The target is a bacterial putative pre-16S rRNA nuclease.

Target sequence: MRWLSIDHGTKKIGLAFSDELEILASPFEVWPQEEERTLDRLARLCREEGVQALCVGLPRHKDGAESATAPAARAFGESLAARTGLPLRFVNEHLSSAEAERLLRERGVKPEKRKLLLDAAAAAVILSELLEDRRAKGIAPAELD

Starting antibody Fv, with its heavy chain (HC) and light chain (LC) each numbered sequentially: VH: EVQLVQSGAEVKKPGASVKVSCKASGYEHMLLFIYWVRQAPGQGLEWIGEIAAMLHKTNFNEKFKSRATLTVDTSTSTAYLELSSLRSEDTAVYYCARNSMRGYWGQGTLVTVSS VL: DIQMTQSPSSLSASVGDRVTITCKASQNIRKNLAWFQQKPGKAPKGLIRSGSTLLSGVPSRFSGSGSGTDFTLTISSLQPEDFATYYCQQGQRGTLTFGQGTKVEIK

Predicted structure:
Amino acid sequence: MRWLSIDHGTKKIGLAFSDELEILASPFEVWPQEEERTLDRLARLCREEGVQALCVGLPRHKDGAESATAPAARAFGESLAARTGLPLRFVNEHLSSAEAERLLRERGVKPEKRKLLLDAAAAAVILSELLEDRRAKGIAPAELD
Amino acid sequence: EVQLVQSGAEVKKPGASVKVSCKASGYEHMLLFIYWVRQAPGQGLEWIGEIAAMLHKTNFNEKFKSRATLTVDTSTSTAYLELSSLRSEDTAVYYCARNSMRGYWGQGTLVTVSS
Amino acid sequence: DIQMTQSPSSLSASVGDRVTITCKASQNIRKNLAWFQQKPGKAPKGLIRSGSTLLSGVPSRFSGSGSGTDFTLTISSLQPEDFATYYCQQGQRGTLTFGQGTKVEIK
């Protein structure tokens, strides 16, 4: 499936896509978080890019406890799923910012550009974890579960 | 209207290399994934590989992995397939597809390899 | 490698006929199968994903069925624009493999 992944924040959202084979996850963009306007913009993006499923990160503290912002991320994901009619999955975020920085550095992204893409890279890390879990469970790319 | 426009037909000798271009137009977003497929005359479809444009991360059919190079120039919205050490069996129409194989396809590029 | 075998390699049919094309995978691919249509001189066009899910804009006379290793594309009433070559494709485990194709010709 072609997934759209969202790293939800109060001020910004990070976006990433999968390929249809579920082998590659790519950072896309970082957008301002403007509630209903952002949901409308995302719904258009999903149609334009042929998105088939949604992935939303649920923030965690370093000790593994759910962040106070996780309910907002969940509500955002559910609102987008309702607008698009697309299936939705949640992924618990764990050290996604550190892994996102490592990913951008490994691919040679320059320091100034890394700052601009960090939230999109975090969305790609979240998505990579989902795709790896799906492969480990033997779920085919053409199946939701 | 989104279009993928490929470079023109090529004639090559065995052992040469070819570089096929695939330019996206009418689309403002960054290229995400470009897929490459070929079709020998009178034959079926054969997947070559794909590239994630942002990070230049690739996934290849093992048959082509040693001879194929995929690149993207994001400033011109142009993807490239380079195939080296050409043989007569590489004679085919080469297609690109953007973001989804079920999405937008280029018109095809005929590459003929003959002595 | 997963091999995809289509049957028949070609067939002749008249407008209005029911056409059935089969695709067999060398391994269990669950429902990870797509169908494509290709007309001469044109790029392929997607018809069906996930074994049976019809893509947007594809006529309802096309249907897909099957799972595991055995899959079928059915055209319930063949139309003049349906004379083409049809390919199945699997995408399991990060590789794409096409069947050899089935050419549907006018009888």

All structures and mutation effects described here are computed predictions, not experimental measurements.

## Design 1

What do HC E50D in CDR-H2 and LC S50G in CDR-L2 do to the starting antibody?

Result: It is expected to be a much weaker binder. HC E50 originally rests against target D19 and L24, despite sharing the aspartate's charge, while LC S50 grazes target A142. The mutant cannot be placed reliably, so its contacts offer no explanation. The starting antibody remains the current lead.

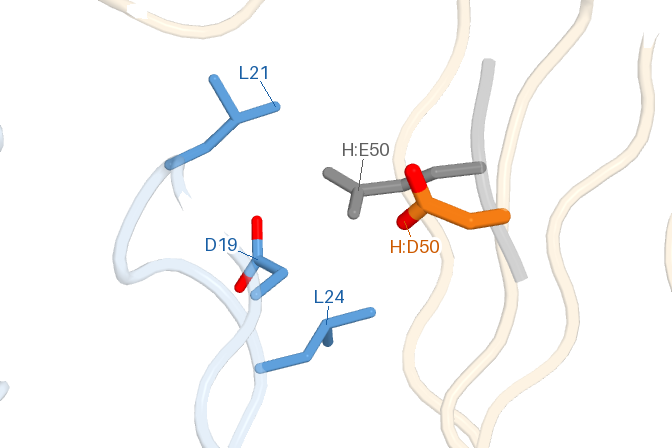
HC E50D is shown near target D19, L21 and L24, with the old side chain gray, the new one orange and target residues blue. These views use one predicted model apiece and draw its polar contacts as dashes; the text follows the consensus of the predictions, so the two can differ.

## Design 2

How does HC L32F+L55Q+N59S, spanning CDR-H1 and CDR-H2, compare with the current lead?

Result: A much weaker binder is expected. HC F32 loses leucine's packing against target F17 and F28, and HC S59 hardly reaches target I23. HC Q55 hydrogen-bonds to the target A25 backbone but leaves target P27, and the salt bridge from HC R102 to target E20 disappears. Lost nonpolar packing may outweigh the new hydrogen bond.

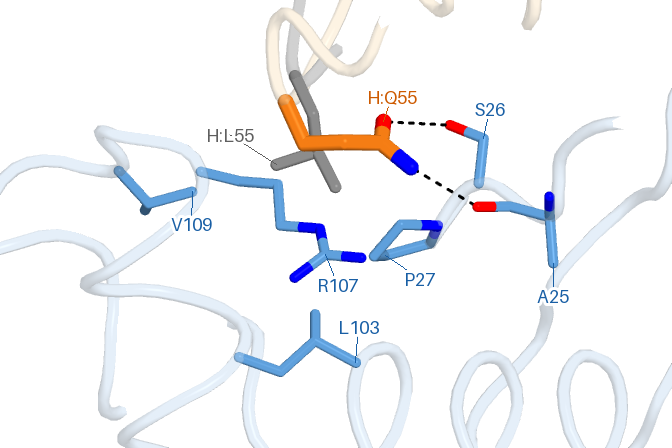
HC L55Q is shown with target A25, S26, P27 and R107.

## Design 3

What follows from LC S50E+T95S+L96M, in CDR-L2 and CDR-L3?

Result: Predicted binding is about the same, so the current lead stays. LC E50 adds a hydrogen bond to target Q52. LC S95 still only skims target L21, and LC M96 lies against it as leucine does, suggesting that these similar side chains do much the same job.

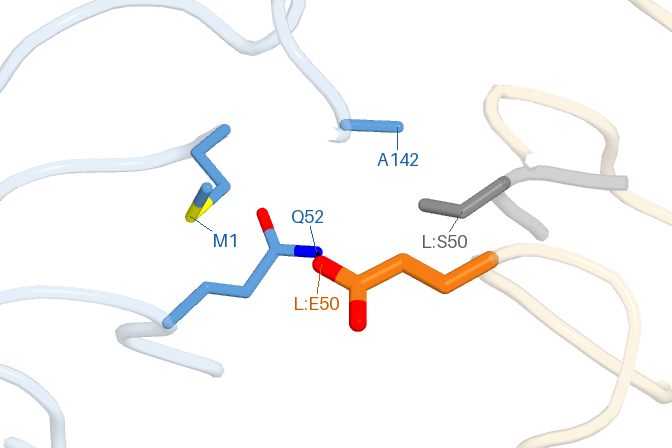
LC S50E is shown with target M1, Q52 and A142.

## Design 4

What is the effect of LC G91S+L96Y, both in CDR-L3?

Result: This design is expected to be a stronger binder and becomes the current lead. LC Y96 keeps the contact with target L21, LC S91 brushes target E20 and L21, and HC S100 loses its hydrogen bond to target E20. The larger ring may cover the target leucine better, but the contacts do not clearly explain the gain, and neither mutation is tested alone.

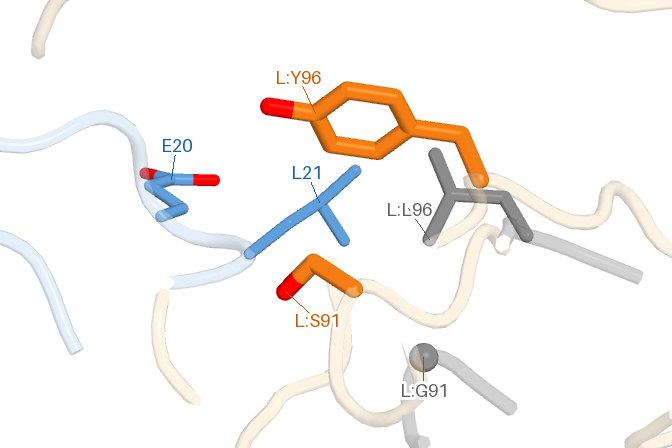
LC G91S+L96Y is shown with target E20 and L21.

## Design 5

How does the current lead respond to HC H56W in CDR-H2 and LC R30I in CDR-L1?

Result: It is expected to bind about as well, and neither mutation is kept. HC W56, like histidine, only grazes target R107, while LC I30 preserves arginine's packing against target A142 and E143. The added hydrophobic surface seems to find nothing new to cover.

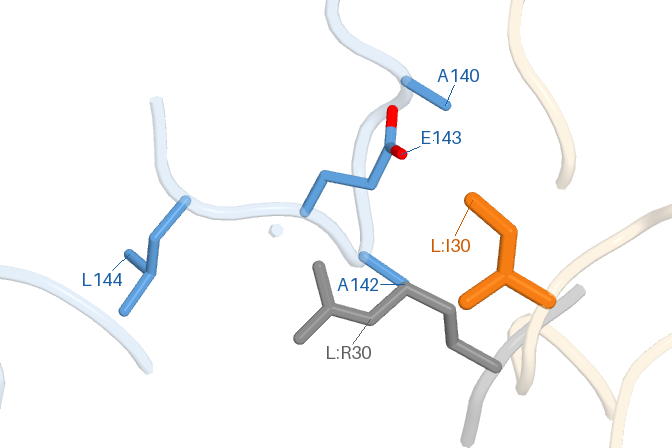
LC R30I is shown with target A140, A142, E143 and L144.

## Design 6

What happens when HC L32S+L55E is combined with LC R30F?

Result: The combination is expected to be a weaker binder. HC S32 hydrogen-bonds to target R2 and still meets F17, but loses target F28. HC E55 stays against target P27 and R107 without forming a salt bridge, and LC F30 keeps only a faint contact with target E143. Thinner packing is a plausible cause.

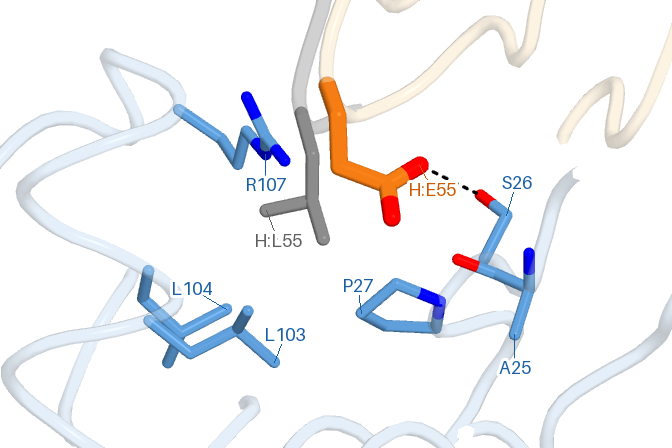
HC L55E is shown with target P27, L103 and R107.

## Design 7

Where do HC N99G in CDR-H3 and LC G94L in CDR-L3 leave the antibody?

Result: They are expected to make it a much weaker binder. HC N99 hydrogen-bonds to target E20 and, through its backbone, to target R2; glycine holds neither. LC L94 settles against target L21 and I23, but packing is lost at target D19, A142 and E143. Glycine's flexibility may loosen CDR-H3, though the leucine could also disturb the fit.

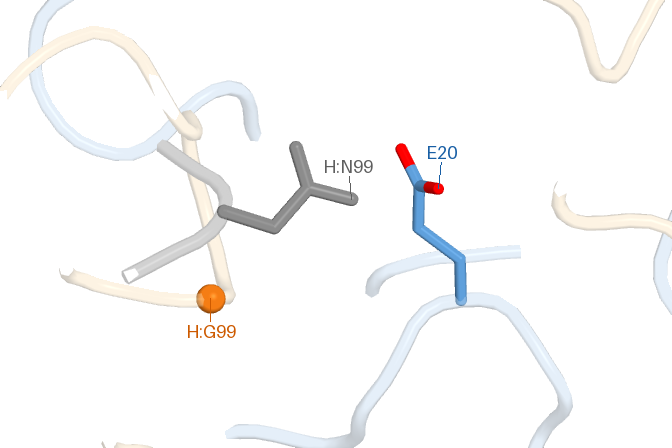
HC N99G is shown with target E20.

## Design 8

What does pairing HC L55M with LC G94D do?

Result: Little change in binding is predicted, and the current lead stands. HC M55, another nonpolar residue, retains the packing against target P27 and R107 and adds a backbone hydrogen bond to the latter. LC D94 remains on the fringe of target L21 and I23, where its charge appears tolerated.

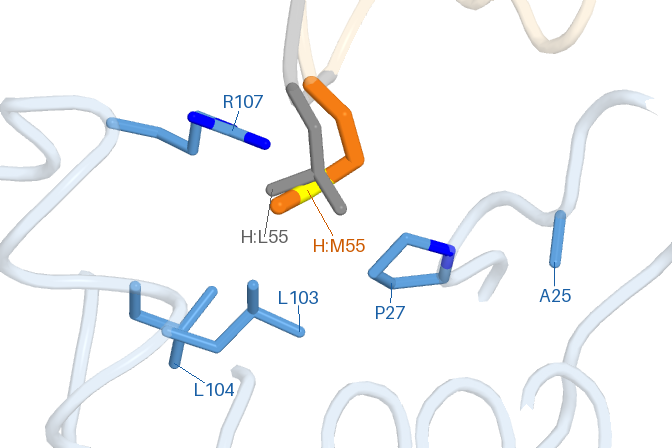
HC L55M is shown with target P27, L103 and R107.

## Design 9

How does HC E50R+R98N, which alters charges in CDR-H2 and CDR-H3, fare?

Result: It is expected to be a much weaker binder. HC R50 turns the like-charge pairing with target D19 into a salt bridge, but HC N98 gives up the bridge to target E49. HC L32 also leaves target F28, and HC N99 loses its backbone bond to target R2. A better local charge match apparently cannot offset these losses.

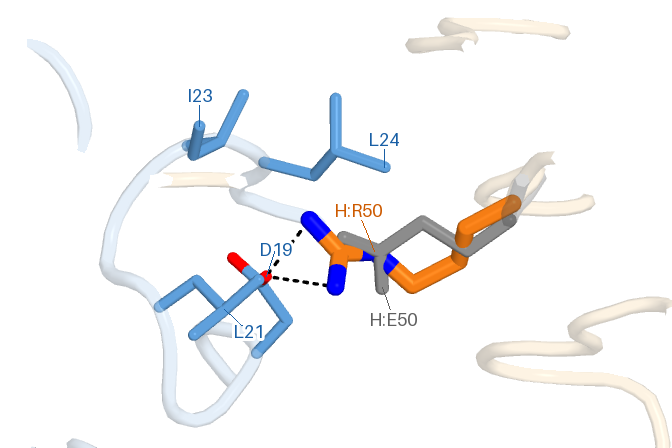
HC E50R is shown with target D19, L21 and L24.

## Design 10

What comes of HC L31F+L55F+M101Y, which puts an aromatic ring in each HC CDR?

Result: A comparable binder is expected, so the current lead is unchanged. HC F31 makes a backbone hydrogen bond to target S26, HC F55 exchanges target R107 for the nonpolar L103 and A121, and HC Y101 meets target E20 instead of G50. These contacts may be offset as HC N99 loses its bond to target R2 and LC N32 leaves target A142.

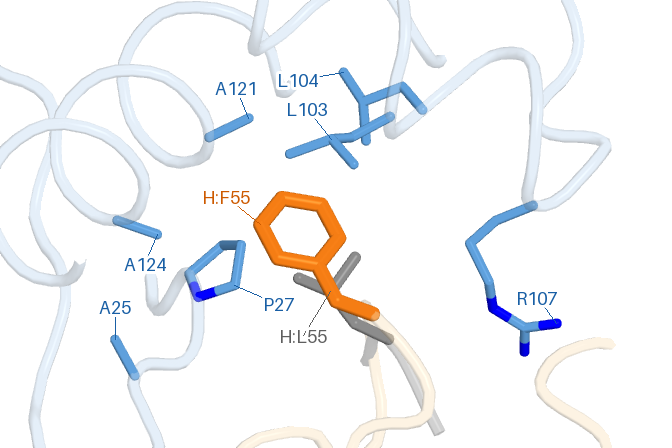
HC L55F is shown with target P27, L103, R107 and A121.

## Design 11

What should be expected of HC F33T+A52K, in CDR-H1 and CDR-H2?

Result: The prediction is a much weaker binder. In the current lead, HC F33 spreads across target R2, F17, S18, D19, L24 and S26, and HC A52 sits against target L24. The mutant has no dependable modelled position, so it is only an inference that removing the ring and adding a long, charged neighbor spoils this patch.

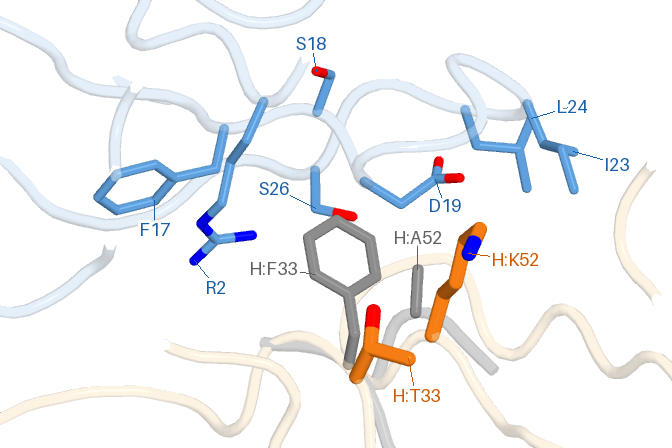
HC F33T+A52K is shown with target R2, F17, D19, L24 and S26.

## Design 12

How do HC A52L and LC Y96K act together?

Result: The pair is expected to give a much weaker binder. LC K96 forms a salt bridge with target E20 and retains target L21. HC L52 still meets target L24, but HC F33 and E50 lose that residue, and HC L55 moves onto it from target P27. Extra bulk at HC 52 may push its neighbors out of place, although losing the tyrosine could matter too.

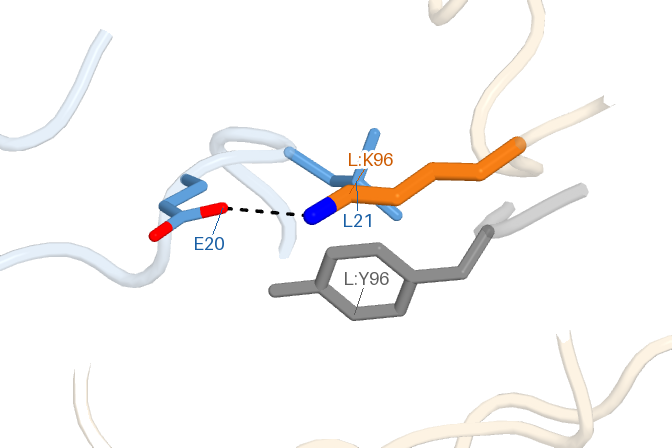
LC Y96K is shown with target E20 and L21.

## Design 13

What is the outcome of HC M101F in CDR-H3 with LC I29L in CDR-L1?

Result: Expected binding stays roughly level, and neither mutation is carried forward. HC F101 leans on target E48 where methionine meets target G50, and LC L29 just reaches target A142. This looks like an even exchange of packing.

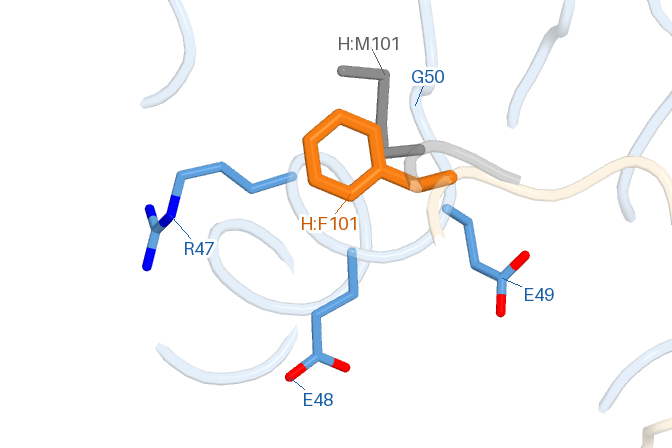
HC M101F is shown with target R47, E48, E49 and G50.

## Design 14

How does HC I51V+N59L in CDR-H2 perform alongside the framework mutation LC R49Q?

Result: The design is expected to match the current lead, which is retained. HC V51 loses a marginal contact with target L24, while HC L59 covers both I23 and L24 on the target. LC Q49 trades a salt bridge with target E20 for packing against target G50. New hydrogen bonds elsewhere may help balance that loss.

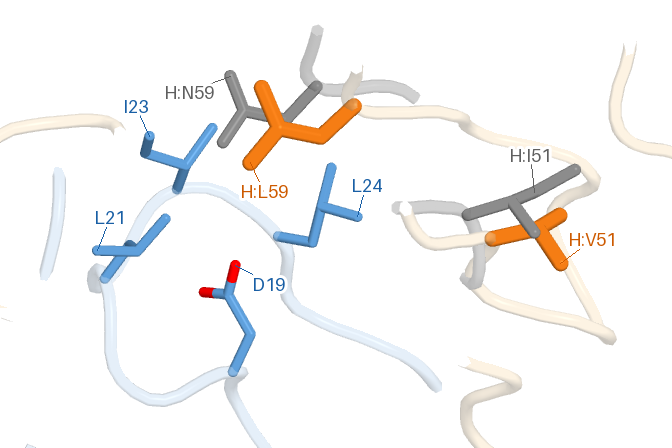
HC I51V+N59L is shown with target D19, L21, I23 and L24.

## Design 15

What do HC N59T and LC S91K bring?

Result: No real difference in binding is predicted, and neither is adopted. HC T59 adds target L24 to the existing contact with I23, and LC K91 forms a salt bridge with target E20. The contacts alone do not explain the tie, though a salt bridge can be offset by the cost of removing water from its charges.

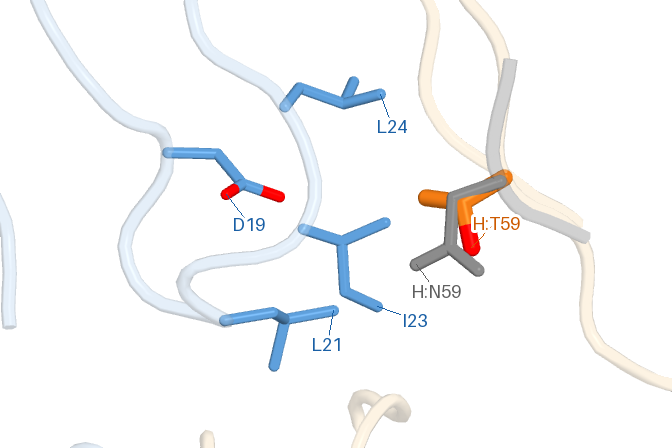
HC N59T is shown with target D19, L21, I23 and L24.

## Design 16

How does HC F33I+L55F+M101Y compare with the current lead?

Result: It is expected to be a stronger binder and becomes the current lead. The antibody shifts on the target. HC I33 keeps target D19, L24 and S26 and adds A25, while giving up R2, F17 and S18. HC F55 moves from target P27 and R107 to A25 and the helical residues L103, A124, V125 and S128. HC Y101 hydrogen-bonds to target E20 and rests on E49. Elsewhere, HC A53 gains a backbone bond to target R107, while HC L32 leaves target F17.

Design 10 shares HC L55F+M101Y without a gain, but carries HC L31F in place of F33I. The smaller isoleucine may let the antibody settle against the helices, though keeping HC L31 could also contribute.

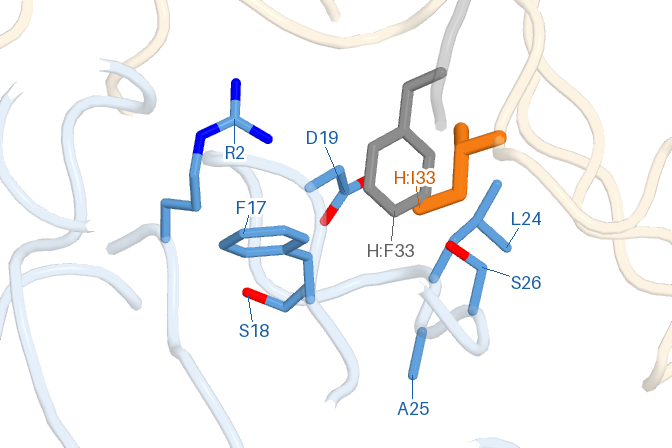
HC F33I is shown with target F17, D19, L24, A25 and S26.

## Design 17

What happens when the current lead takes HC A53G+S100T, in CDR-H2 and CDR-H3, together with LC Y96M?

Result: A weaker binder is expected, so the mutations are dropped. The antibody shifts again. HC G53 loses the backbone bond to target R107, and HC M54 leaves target A100 and L103. LC M96 retains target L21 but lacks tyrosine's hydrogen bonds to target E20, while HC T100 bonds to that glutamate instead of target E49. Both the retreat from the helices and the missing tyrosine may contribute.

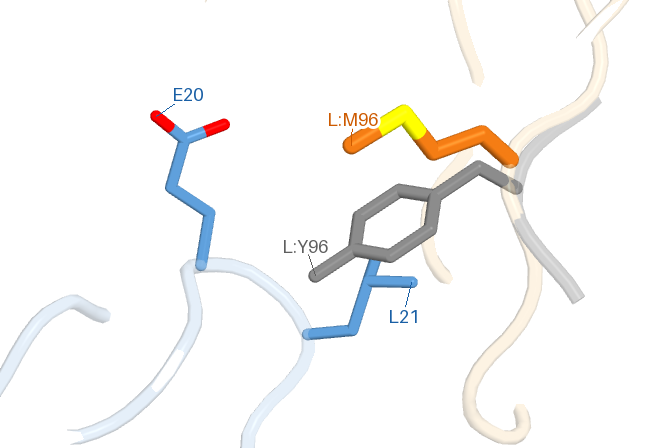
LC Y96M is shown with target E20 and L21, with the old binder laid onto the new pose.

## The best design

Design 16 is the best overall and is expected to be a much stronger binder than the starting antibody. It carries HC F33I+L55F+M101Y and LC G91S+L96Y.

Final sequence: VH: EVQLVQSGAEVKKPGASVKVSCKASGYEHMLLIIYWVRQAPGQGLEWIGEIAAMFHKTNFNEKFKSRATLTVDTSTSTAYLELSSLRSEDTAVYYCARNSYRGYWGQGTLVTVSS VL: DIQMTQSPSSLSASVGDRVTITCKASQNIRKNLAWFQQKPGKAPKGLIRSGSTLLSGVPSRFSGSGSGTDFTLTISSLQPEDFATYYCQQSQRGTYTFGQGTKVEIK

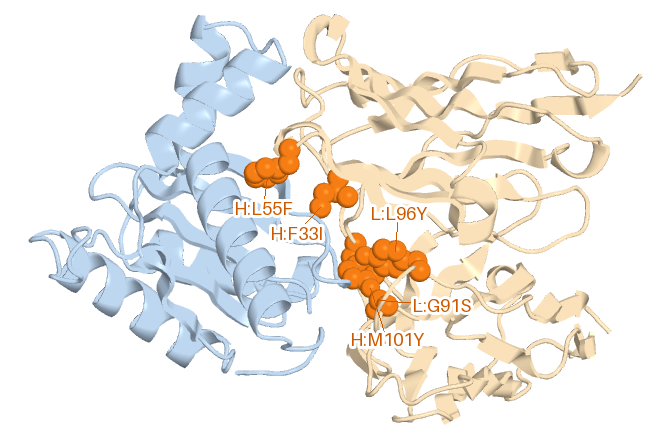
The final complex is shown with the target pale blue, the binder pale orange and the side chains that differ from the start as orange spheres.

## What the target wants

The predictions favor nonpolar coverage of target L24 through P27 and the neighboring helical surface around L103, A124 and V125. The best combination has isoleucine at HC 33, a small alanine at HC 52, methionine at HC 54 and phenylalanine at HC 55. The backbone of HC A53 and the side chain of HC H56 lie beside them, with both residues hydrogen-bonding to target R107.

Around the target's acidic residues, the predictions favor hydrogen-bonding side chains that also pack well. Tyrosines at LC 96 and HC 101 bond to target E20 while lying against target L21 and E49, respectively, and LC S91 rests beside E20. HC N99 holds target R2, and HC R102 supplies positive charge to target E48 and E49. HC 59 and LC 30 appear more permissive.

The predictions disfavor designs with bulk at HC 52, threonine at HC 33, glycine at HC 53 or 99, glutamine or glutamate at HC 55, or the tested replacements of HC L32 and E50. Each comes with other mutations, so individual blame remains uncertain. Designs that add a salt bridge to target D19 or E20 through a new arginine or lysine bring no predicted gain, which suggests judging any new charge pair by whether the surrounding packing and hydrogen bonds survive.